Researcher: What surface of the target does this nanobody cover? The target is a DUF3168 domain-containing protein from Beutenbergiaceae.

Target sequence: MIDLTLVLTAAAGRLAAAGVADYEPDGVYPSGATGVVLKNMPTGPDRVVVLNAYQPGGTPDPNDPVETVMLQLRTRGIAYPPTDVDDLAEAAVAALSGHRAVWPGLYVSRSYRISSAQLGADQNRRQERTDNLHLTLTR

Starting nanobody: QVQLQESGGGLVQAGGSLRLSCAASGNISSFDFLGWYRQAPGKEREFVAAIIGGGQLVYADSVKGRFTISRDNAKNTVYLQMNSLKPEDTAVYYCASGGKNYWGQGTQVTVSS

In silico complex, binder last:
Amino acid sequence: MIDLTLVLTAAAGRLAAAGVADYEPDGVYPSGATGVVLKNMPTGPDRVVVLNAYQPGGTPDPNDPVETVMLQLRTRGIAYPPTDVDDLAEAAVAALSGHRAVWPGLYVSRSYRISSAQLGADQNRRQERTDNLHLTLTR
Amino acid sequence: QVQLQESGGGLVQAGGSLRLSCAASGNISSFDFLGWYRQAPGKEREFVAAIIGGGQLVYADSVKGRFTISRDNAKNTVYLQMNSLKPEDTAVYYCASGGKNYWGQGTQVTVSS
């Protein structure tokens, strides 16, 4: 069974390496930063990608080392323009999608977006959306 | 550990409907992921629908608006209502749960044109 914490930190590292967002393990960012945060949507910065992971199925078959993870991105953009969230989300999805990718500490044989949804604005007019990715991991 | 048993598959004409059931042998109320995948011959298993986190519903774009996932915690059962079925929906459908990952044996859905 894959360590979901490893998946989250590997994805965060991939986003940082691609220049999409900064990743600080303590989750603290200056107000103008674009940050990656694990699990929970923070009060700041305005621009953020929040990562969650869910494991729908690993197989008990010892001859099939393939594991499946759903990676959810919850993205928030700056208040204006309201489309900033879409620019950030599409950049993040693009960086995390593909075949035979090496993320920091994790080999991802395939990743692709399975769904997206707009969540509307928060109390500070910052738009949010989710994008869900299917990950196929080996080992 | 939880064991999963799928049922409700069958042969149906395009445009028709089926309801799949997934009976679990244990308590499913606390799971972070309850969902359905499908696999057509010669293809990789692909995501269909899930209930995640505190009850968020997620659907693959290919089934959104046609399929509805639900659950009955008292019966430890997950359902997939499939409407407006298309030949490309033909596959073996698998129920999956999070936590300790486990796949059922699957139920065949065949949609004829």
């Amino acid at each position: 069974m894959i360590d979901l914490t490893l998946v989250l930190t590997a994805a965060a590292g991939r986003l940082a390496a691609a220049g999409v967002a900064d990743y600080e393990p303590d989750g603290v960012y200056p107000s103008g930063a674009t940050g990656v945060v694990l699990k929970n949507m923070p009060t700041g910065p305005d621009r953020v990608v929040v990562l969650n992971a869910y494991q729908p199925g690993g197989t008990p078959d010892p001859n099939d080392p393939v594991e499946t993870v759903m990676l959810q991105l919850r993205t928030r953009g700056i208040a204006y323009p309201p489309t900033d969230v879409d620019d950030l989300a599409e950049a993040a999805v693009a960086a995390l999608s593909g075949h035979r990718a090496v993320w920091p500490g994790l080999y991802v044989s395939r990743s692709y977006r399975i769904s997206s949804a707009q969540l509307g604005a928060d109390q500070n007019r910052r738009q949010e959306r989710t994008d869900n990715l299917h990950l196929t991991l080996t080992r | 550990q939880v064991q999963l048993q799928e049922s409700g598959g069958g042969l149906v004409q395009a445009g028709g409907s089926l309801r799949l059931s997934c009976a679990a042998s244990g308590n499913i109320s606390s799971f972070d992921f309850l969902g359905w995948y499908r696999q057509a011959p010669g293809k990789e298993r692909e995501f269909v629908a899930a209930i995640i986190g505190g009850g968020q519903l997620v659907y693959a774009d290919s089934v959104k608006g046609r399929f509805t996932i639900s659950r009955d915690n008292a019966k430890n059962t997950v359902y997939l209502q499939m409407n407006s079925l298309k030949p490309e929906d033909t596959a073996v459908y698998y129920c999956a749960s999070g936590g300790k990952n486990y796949w059922g044996q699957g139920t065949q859905v065949t949609v004829s044109s």

Modeller: It covers a strand face bearing target Tyr54, Met70, Gln72 and Ile114, and an adjoining loop from Gln55 to Thr59. Every structure here is computed, and every verdict on binding comes from a prediction about the interface rather than a measurement. Numbering is sequential along each chain, not an antibody scheme, and residues are the binder's unless I assign them to the target.

Researcher: For binding to the target, is Y59V+K100N an upgrade or a downgrade?

Modeller: A large predicted upgrade, and both substitutions carry forward. In CDR2, Tyr59 grazes target Ile114 and Ser115, while the smaller valine brushes only the latter. Position 100 in CDR3 has no lasting contact as lysine or asparagine. The gains lie elsewhere: Phe33 now rests against target Gln55, and Asp61 against target Ser115. Removing the tyrosine ring may let its neighbours settle closer, but this step cannot separate the two substitutions.

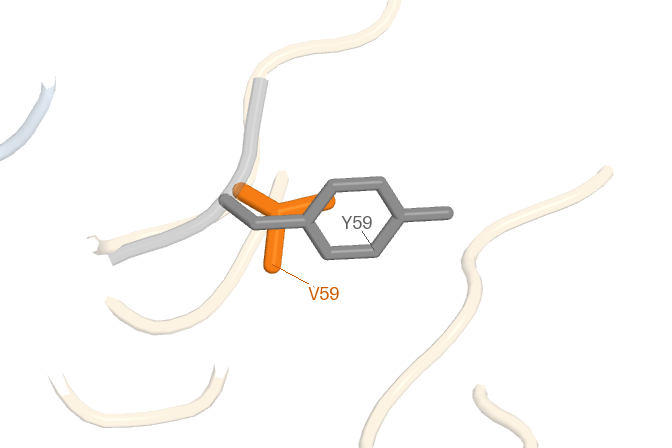
Y59V, with the old side chain gray and the new one orange; target residues, blue in close-ups, are too distant to appear here. Here and below, any dashes link polar atoms that lie close in one sampled model; the text counts only contacts that most of the models share.

Researcher: Is G99E+Y102D an upgrade on that?

Modeller: Yes, a predicted upgrade, so it becomes the best design so far. Neither CDR3 position holds a contact with the target before or after. Nearby, Gly98 gains a backbone hydrogen bond to target Pro56, while Phe33 loses its packing against target Tyr54. The two acidic residues may alter how CDR3 lies, though no direct contact explains the gain.

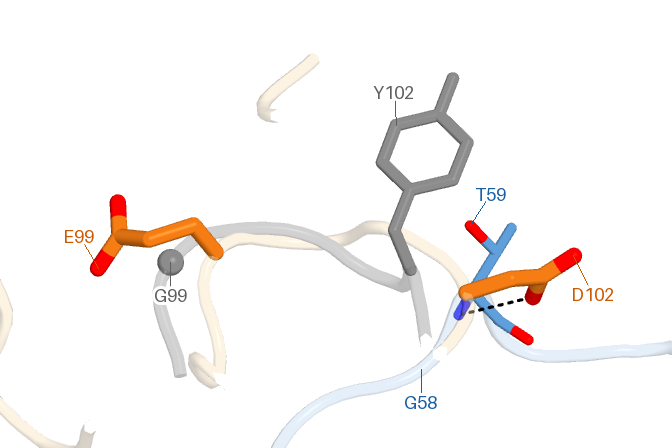
G99E+Y102D, shown with target Gly58 and Thr59.

Researcher: How would you describe the impact of F33H+V58I on binding?

Modeller: Strongly negative in the prediction, so both are dropped. Phe33 in CDR1 lies against target Gln55 and Pro56, and Val58 in CDR2 against target Asn132. The variant cannot be placed reliably, leaving no new contacts to read. Histidine is more polar than phenylalanine and isoleucine is bulkier than valine, so either could upset the fit.

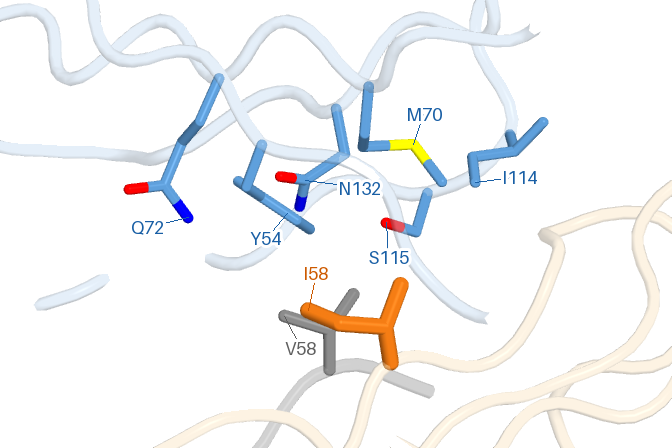
V58I, with target residues including Met70, Gln72 and Asn132.

Researcher: True or false: relative to the best design so far, A96V+S97N would favor binding.

Modeller: False; it is expected to disfavor binding greatly and is discarded. In CDR3, Ala96 packs against target Pro56, and Ser97 hydrogen-bonds to that proline, backbone to backbone. Val96 only skims target Pro56 and Gly57, and Asn97 makes no stable contact. Gly98 loses its hydrogen bond too, and Ile52 and Val58 lose their packing with target Met70 and Asn132. New contacts from Phe33 and Asn101 do not compensate. The larger side chains may displace CDR3 from the target loop.

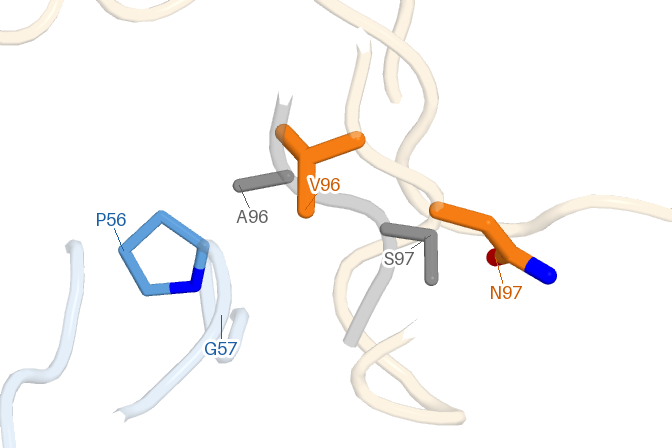
A96V+S97N beside target Pro56 and Gly57.

Researcher: Should I worry about Q56N+D102Y, or welcome it?

Modeller: Worry; binding is predicted to worsen sharply, and neither stays. Gln56 in CDR2 hydrogen-bonds to target Gln72, whereas Asn56 has no steady partner. Asparagine carries the same amide on a side chain one carbon shorter, so it plausibly falls short. Tyr102 adds only a light touch on target Gly58, where aspartate has none. The lost bond is the natural suspect, but the two substitutions come together.

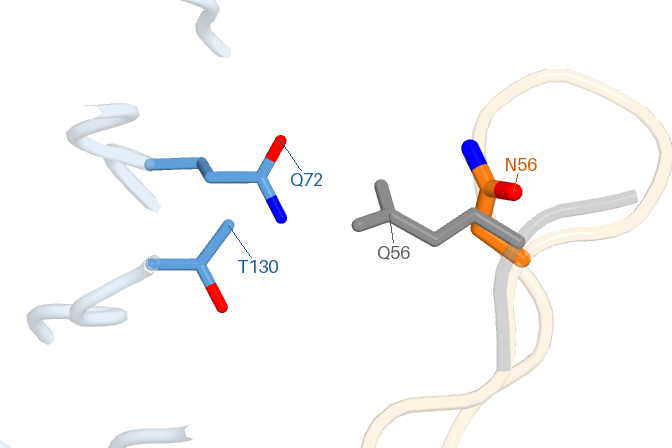
Q56N with target Gln72 and Thr130.

Researcher: Is binding impaired or enhanced by S97Y?

Modeller: Impaired, as modelled, so Ser97 remains. Its backbone hydrogen bond to target Pro56 gives way to glancing contact between the tyrosine and target Pro56 and Gly57. Gly98 also loses its bond, although Phe33 gains packing against target Met70. This substitution stands alone, and I infer that a large ring fits poorly where the two backbones run close.

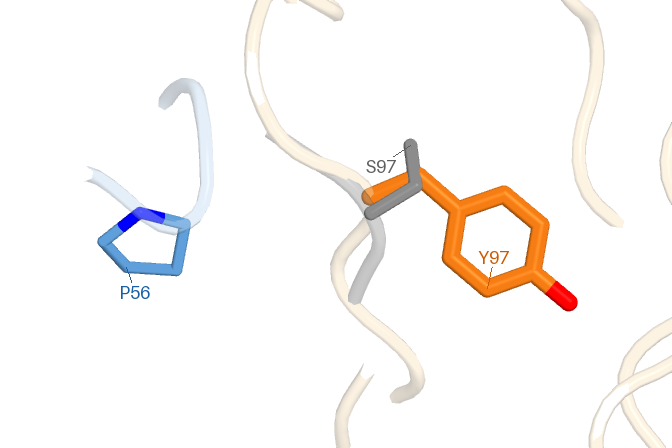
S97Y next to target Pro56.

Researcher: Is the G98Y+D102I variant an upgrade or a downgrade?

Modeller: A large computed downgrade, and it is set aside. Beforehand, Gly98 bonds to the backbone of target Pro56 and Asp102 has no regular contact. Afterwards, there is no dependable binding arrangement. Tyrosine adds bulk and restricts the backbone, while isoleucine replaces a charge with a hydrophobic group, but the contacts cannot tell us which matters.

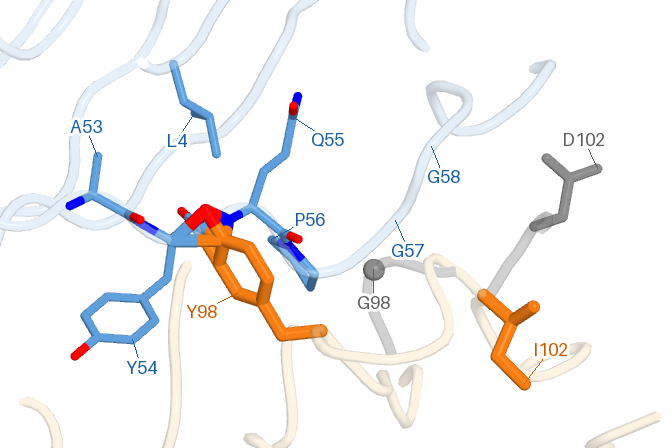
G98Y+D102I, with target Leu4 and the stretch from Ala53 to Gly58.

Researcher: Is G53N+V58R an upgrade?

Modeller: No, a steep predicted downgrade, so the best design so far stands. In CDR2, Gly53 just reaches target Tyr54, and Val58 sits against target Asn132. The variant's position on the target is too uncertain to assign contacts. A long, charged arginine may not suit a spot that valine fills, or asparagine may crowd the space beside target Tyr54.

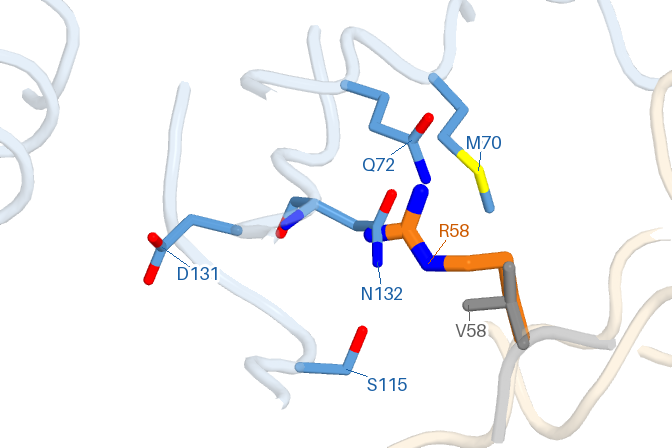
V58R, with the variant laid onto the earlier design's pose, near target Met70, Gln72, Ser115, Asp131 and Asn132.

Researcher: What impact does D32N+G53S have on binding?

Modeller: A very negative one is predicted, and neither is kept. Asp32 in CDR1 packs against target Tyr54, but the neutral Asn32 only grazes it. Ser53 touches that ring as lightly as glycine does. Meanwhile Arg45 and Trp103 gain packing with target Pro60, and Val58 with target Met70. That could reflect a shift away from a better fit around target Tyr54; added contacts alone do not make a better design.

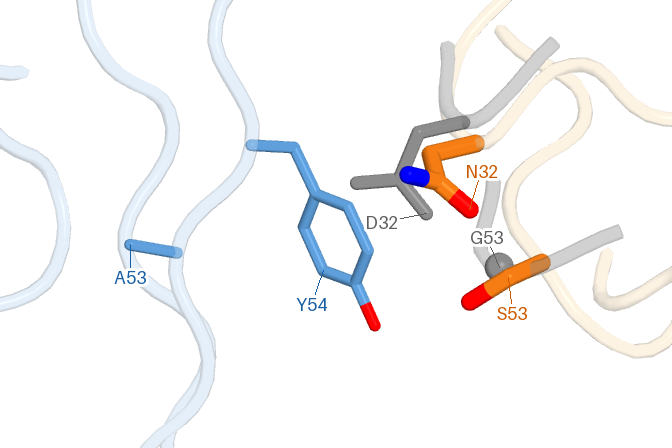
D32N+G53S with target Ala53 and Tyr54.

Researcher: True or false: N100K+D102Y would favor binding.

Modeller: False; predicted binding is about the same, so Asn100 and Asp102 stay. Asn100 brushes target Gly58, whereas Lys100 lies against target Met1. Tyr102 adds faint contact with target Gly58 and Pro60, and Gly98 loses its backbone hydrogen bond. Both substitutions restore starting residues, which hints that Y59V and G99E matter more in their pairs and that Q56N drives the loss in its own. None of those is isolated, however.

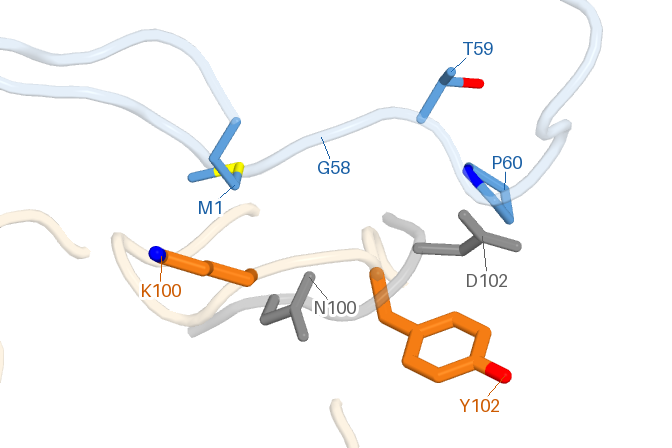
N100K+D102Y with target Met1, Gly58, Thr59 and Pro60.

Researcher: Is F33W+D102E cause for worry or for hope?

Modeller: Worry, because binding is expected to be much weaker, and the pair is rejected. Trp33 keeps the phenylalanine's contacts with target Gln55 and Pro56 and adds target Tyr54 and Met70. Val58 also reaches that methionine, but Phe47 loses it, and Ala96 loses its packing with target Pro56. Glu102, like aspartate, holds no contact. The larger ring may gain its contacts at the expense of the surrounding fit, though I cannot exclude D102E.

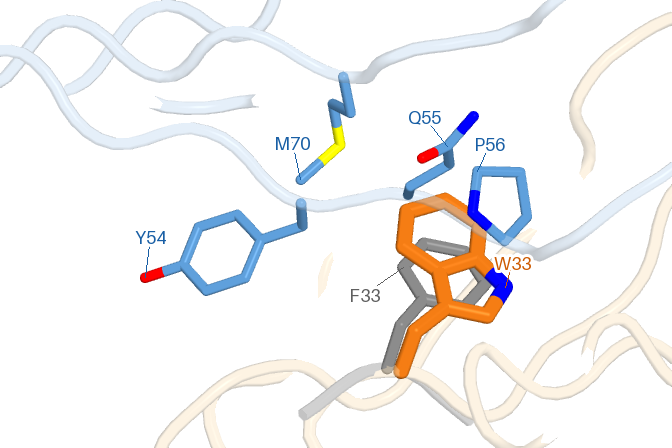
F33W among target Tyr54, Gln55, Pro56 and Met70.

Researcher: Is binding impaired or enhanced by G98H?

Modeller: Enhanced, according to the prediction, and His98 carries forward. Glycine offers a backbone hydrogen bond to target Pro56. Histidine instead packs against target Met1 and Gln55 and hydrogen-bonds to the latter's backbone. Ser97 loses its bond to target Pro56, while Asn101 gains one to the backbone of target Gly58. This single substitution earns the credit, probably because a compact, polar ring suits a site offering both packing and hydrogen bonding.

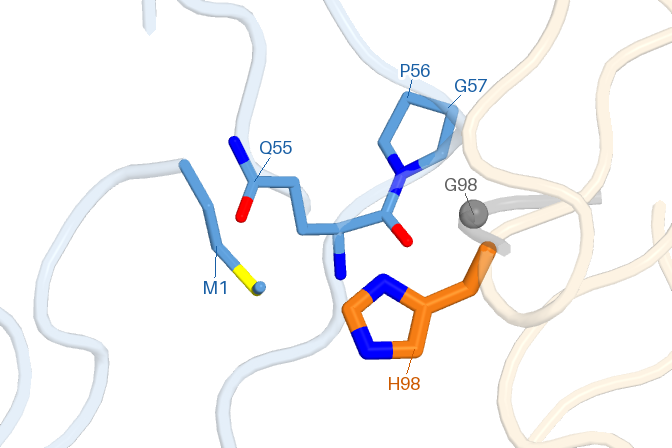
G98H with target Met1, Gln55, Pro56 and Gly57.

Researcher: Would F33Y+S97G be an upgrade or a downgrade?

Modeller: A major downgrade in modelled binding, so it goes no further. Tyr33 adds target Tyr54 to the contacts with target Gln55 and Pro56. Gly97 recovers the backbone bond to that proline, which Ser97 now only brushes. However, His98 loses its packing with target Gln55, Asn101 its bond to target Gly58, and Trp103 its packing with target Gly57. Either the added hydroxyl or the glycine's flexibility might unsettle the hold on this loop.

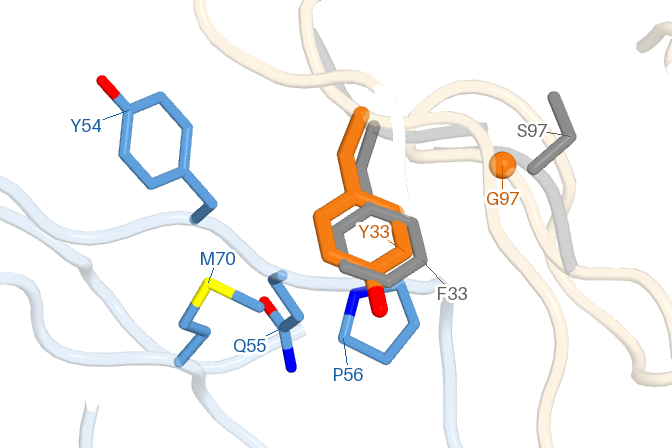
F33Y+S97G with target Tyr54, Gln55, Pro56 and Met70.

Researcher: Is F33L an upgrade?

Modeller: No, a large predicted downgrade, and Phe33 stays. Phenylalanine rests on target Gln55 and Pro56, while the leucine variant has no trustworthy placement. Hydrophobicity alone therefore seems insufficient. Flat aromatic rings stack well against proline, and since histidine, tryptophan and tyrosine also appear in losing pairs, phenylalanine's particular size and nonpolar character may matter too.

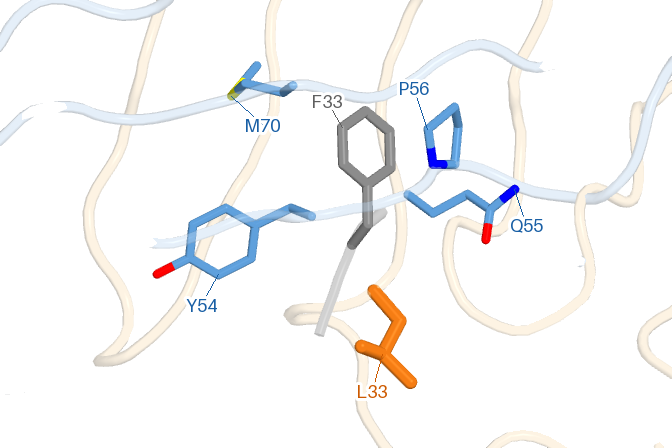
F33L, with the variant laid onto the earlier design's pose, beside target Tyr54, Gln55, Pro56 and Met70.

Researcher: How would you describe the impact of H98L+N101R?

Modeller: Strongly negative for predicted binding, so neither is adopted. His98 engages target Met1 and Gln55, and Asn101 bonds to the backbone of target Gly58. The variant yields no reliable complex to compare. Leucine lacks histidine's polar ring, and arginine is much longer than asparagine and charged, so either could disturb those contacts.

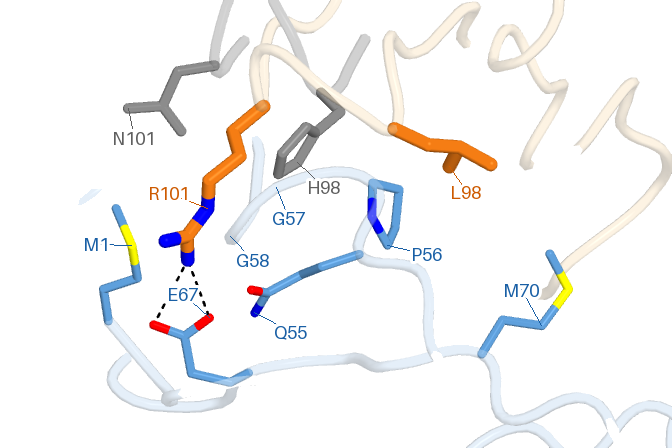
H98L+N101R, with target residues including Met1, Gln55, Pro56 and Gly58.

Researcher: Which design is best overall?

Modeller: The one carrying Y59V+G98H+G99E+K100N+Y102D. It is predicted to bind far better than the start, with a confidently modelled interface.

Final sequence: QVQLQESGGGLVQAGGSLRLSCAASGNISSFDFLGWYRQAPGKEREFVAAIIGGGQLVVADSVKGRFTISRDNAKNTVYLQMNSLKPEDTAVYYCASHENNDWGQGTQVTVSS

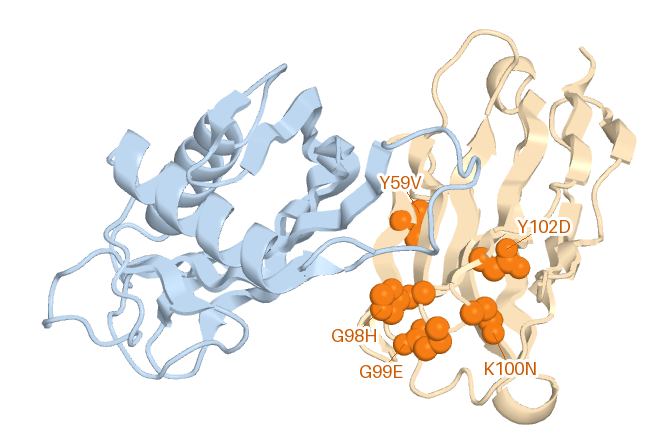
The whole final complex, with the target pale blue, the binder pale orange and the side chains that differ from the start as orange spheres.

Researcher: What does this target want from a binder?

Modeller: The predictions favor a close fit around the target loop from Gln55 to Pro60. Phe33, Tyr37 and Trp103 bring aromatic rings to target Pro56, while His98, Asn101 and Trp103 hydrogen-bond to the loop's backbone. The clearest evidence, from single substitutions, supports phenylalanine over leucine at 33, serine over tyrosine at 97 and histidine over glycine at 98.

On the strands, the favored design sets hydrophobic Phe47 and Ile52 against target Met70, Val58 against target Asn132, and Asp32 against target Tyr54. Gln56 has the length to reach target Gln72, Glu44 forms a salt bridge with target Arg110, and Asp61 and Lys64 bond to the backbone of target Ser116. Several of these positions are never varied, so their roles rest on the modelled contacts alone. Val59 and Glu99 come from improving pairs and are worth keeping, while positions 100 and 102 appear more tolerant.

The predictions argue against replacing Phe33 or adding bulk at 97. With less certainty, because the substitutions come in pairs, they also disfavor shortening Gln56, enlarging positions 53, 58 or 96, and exchanging Asp32, His98 or Asn101.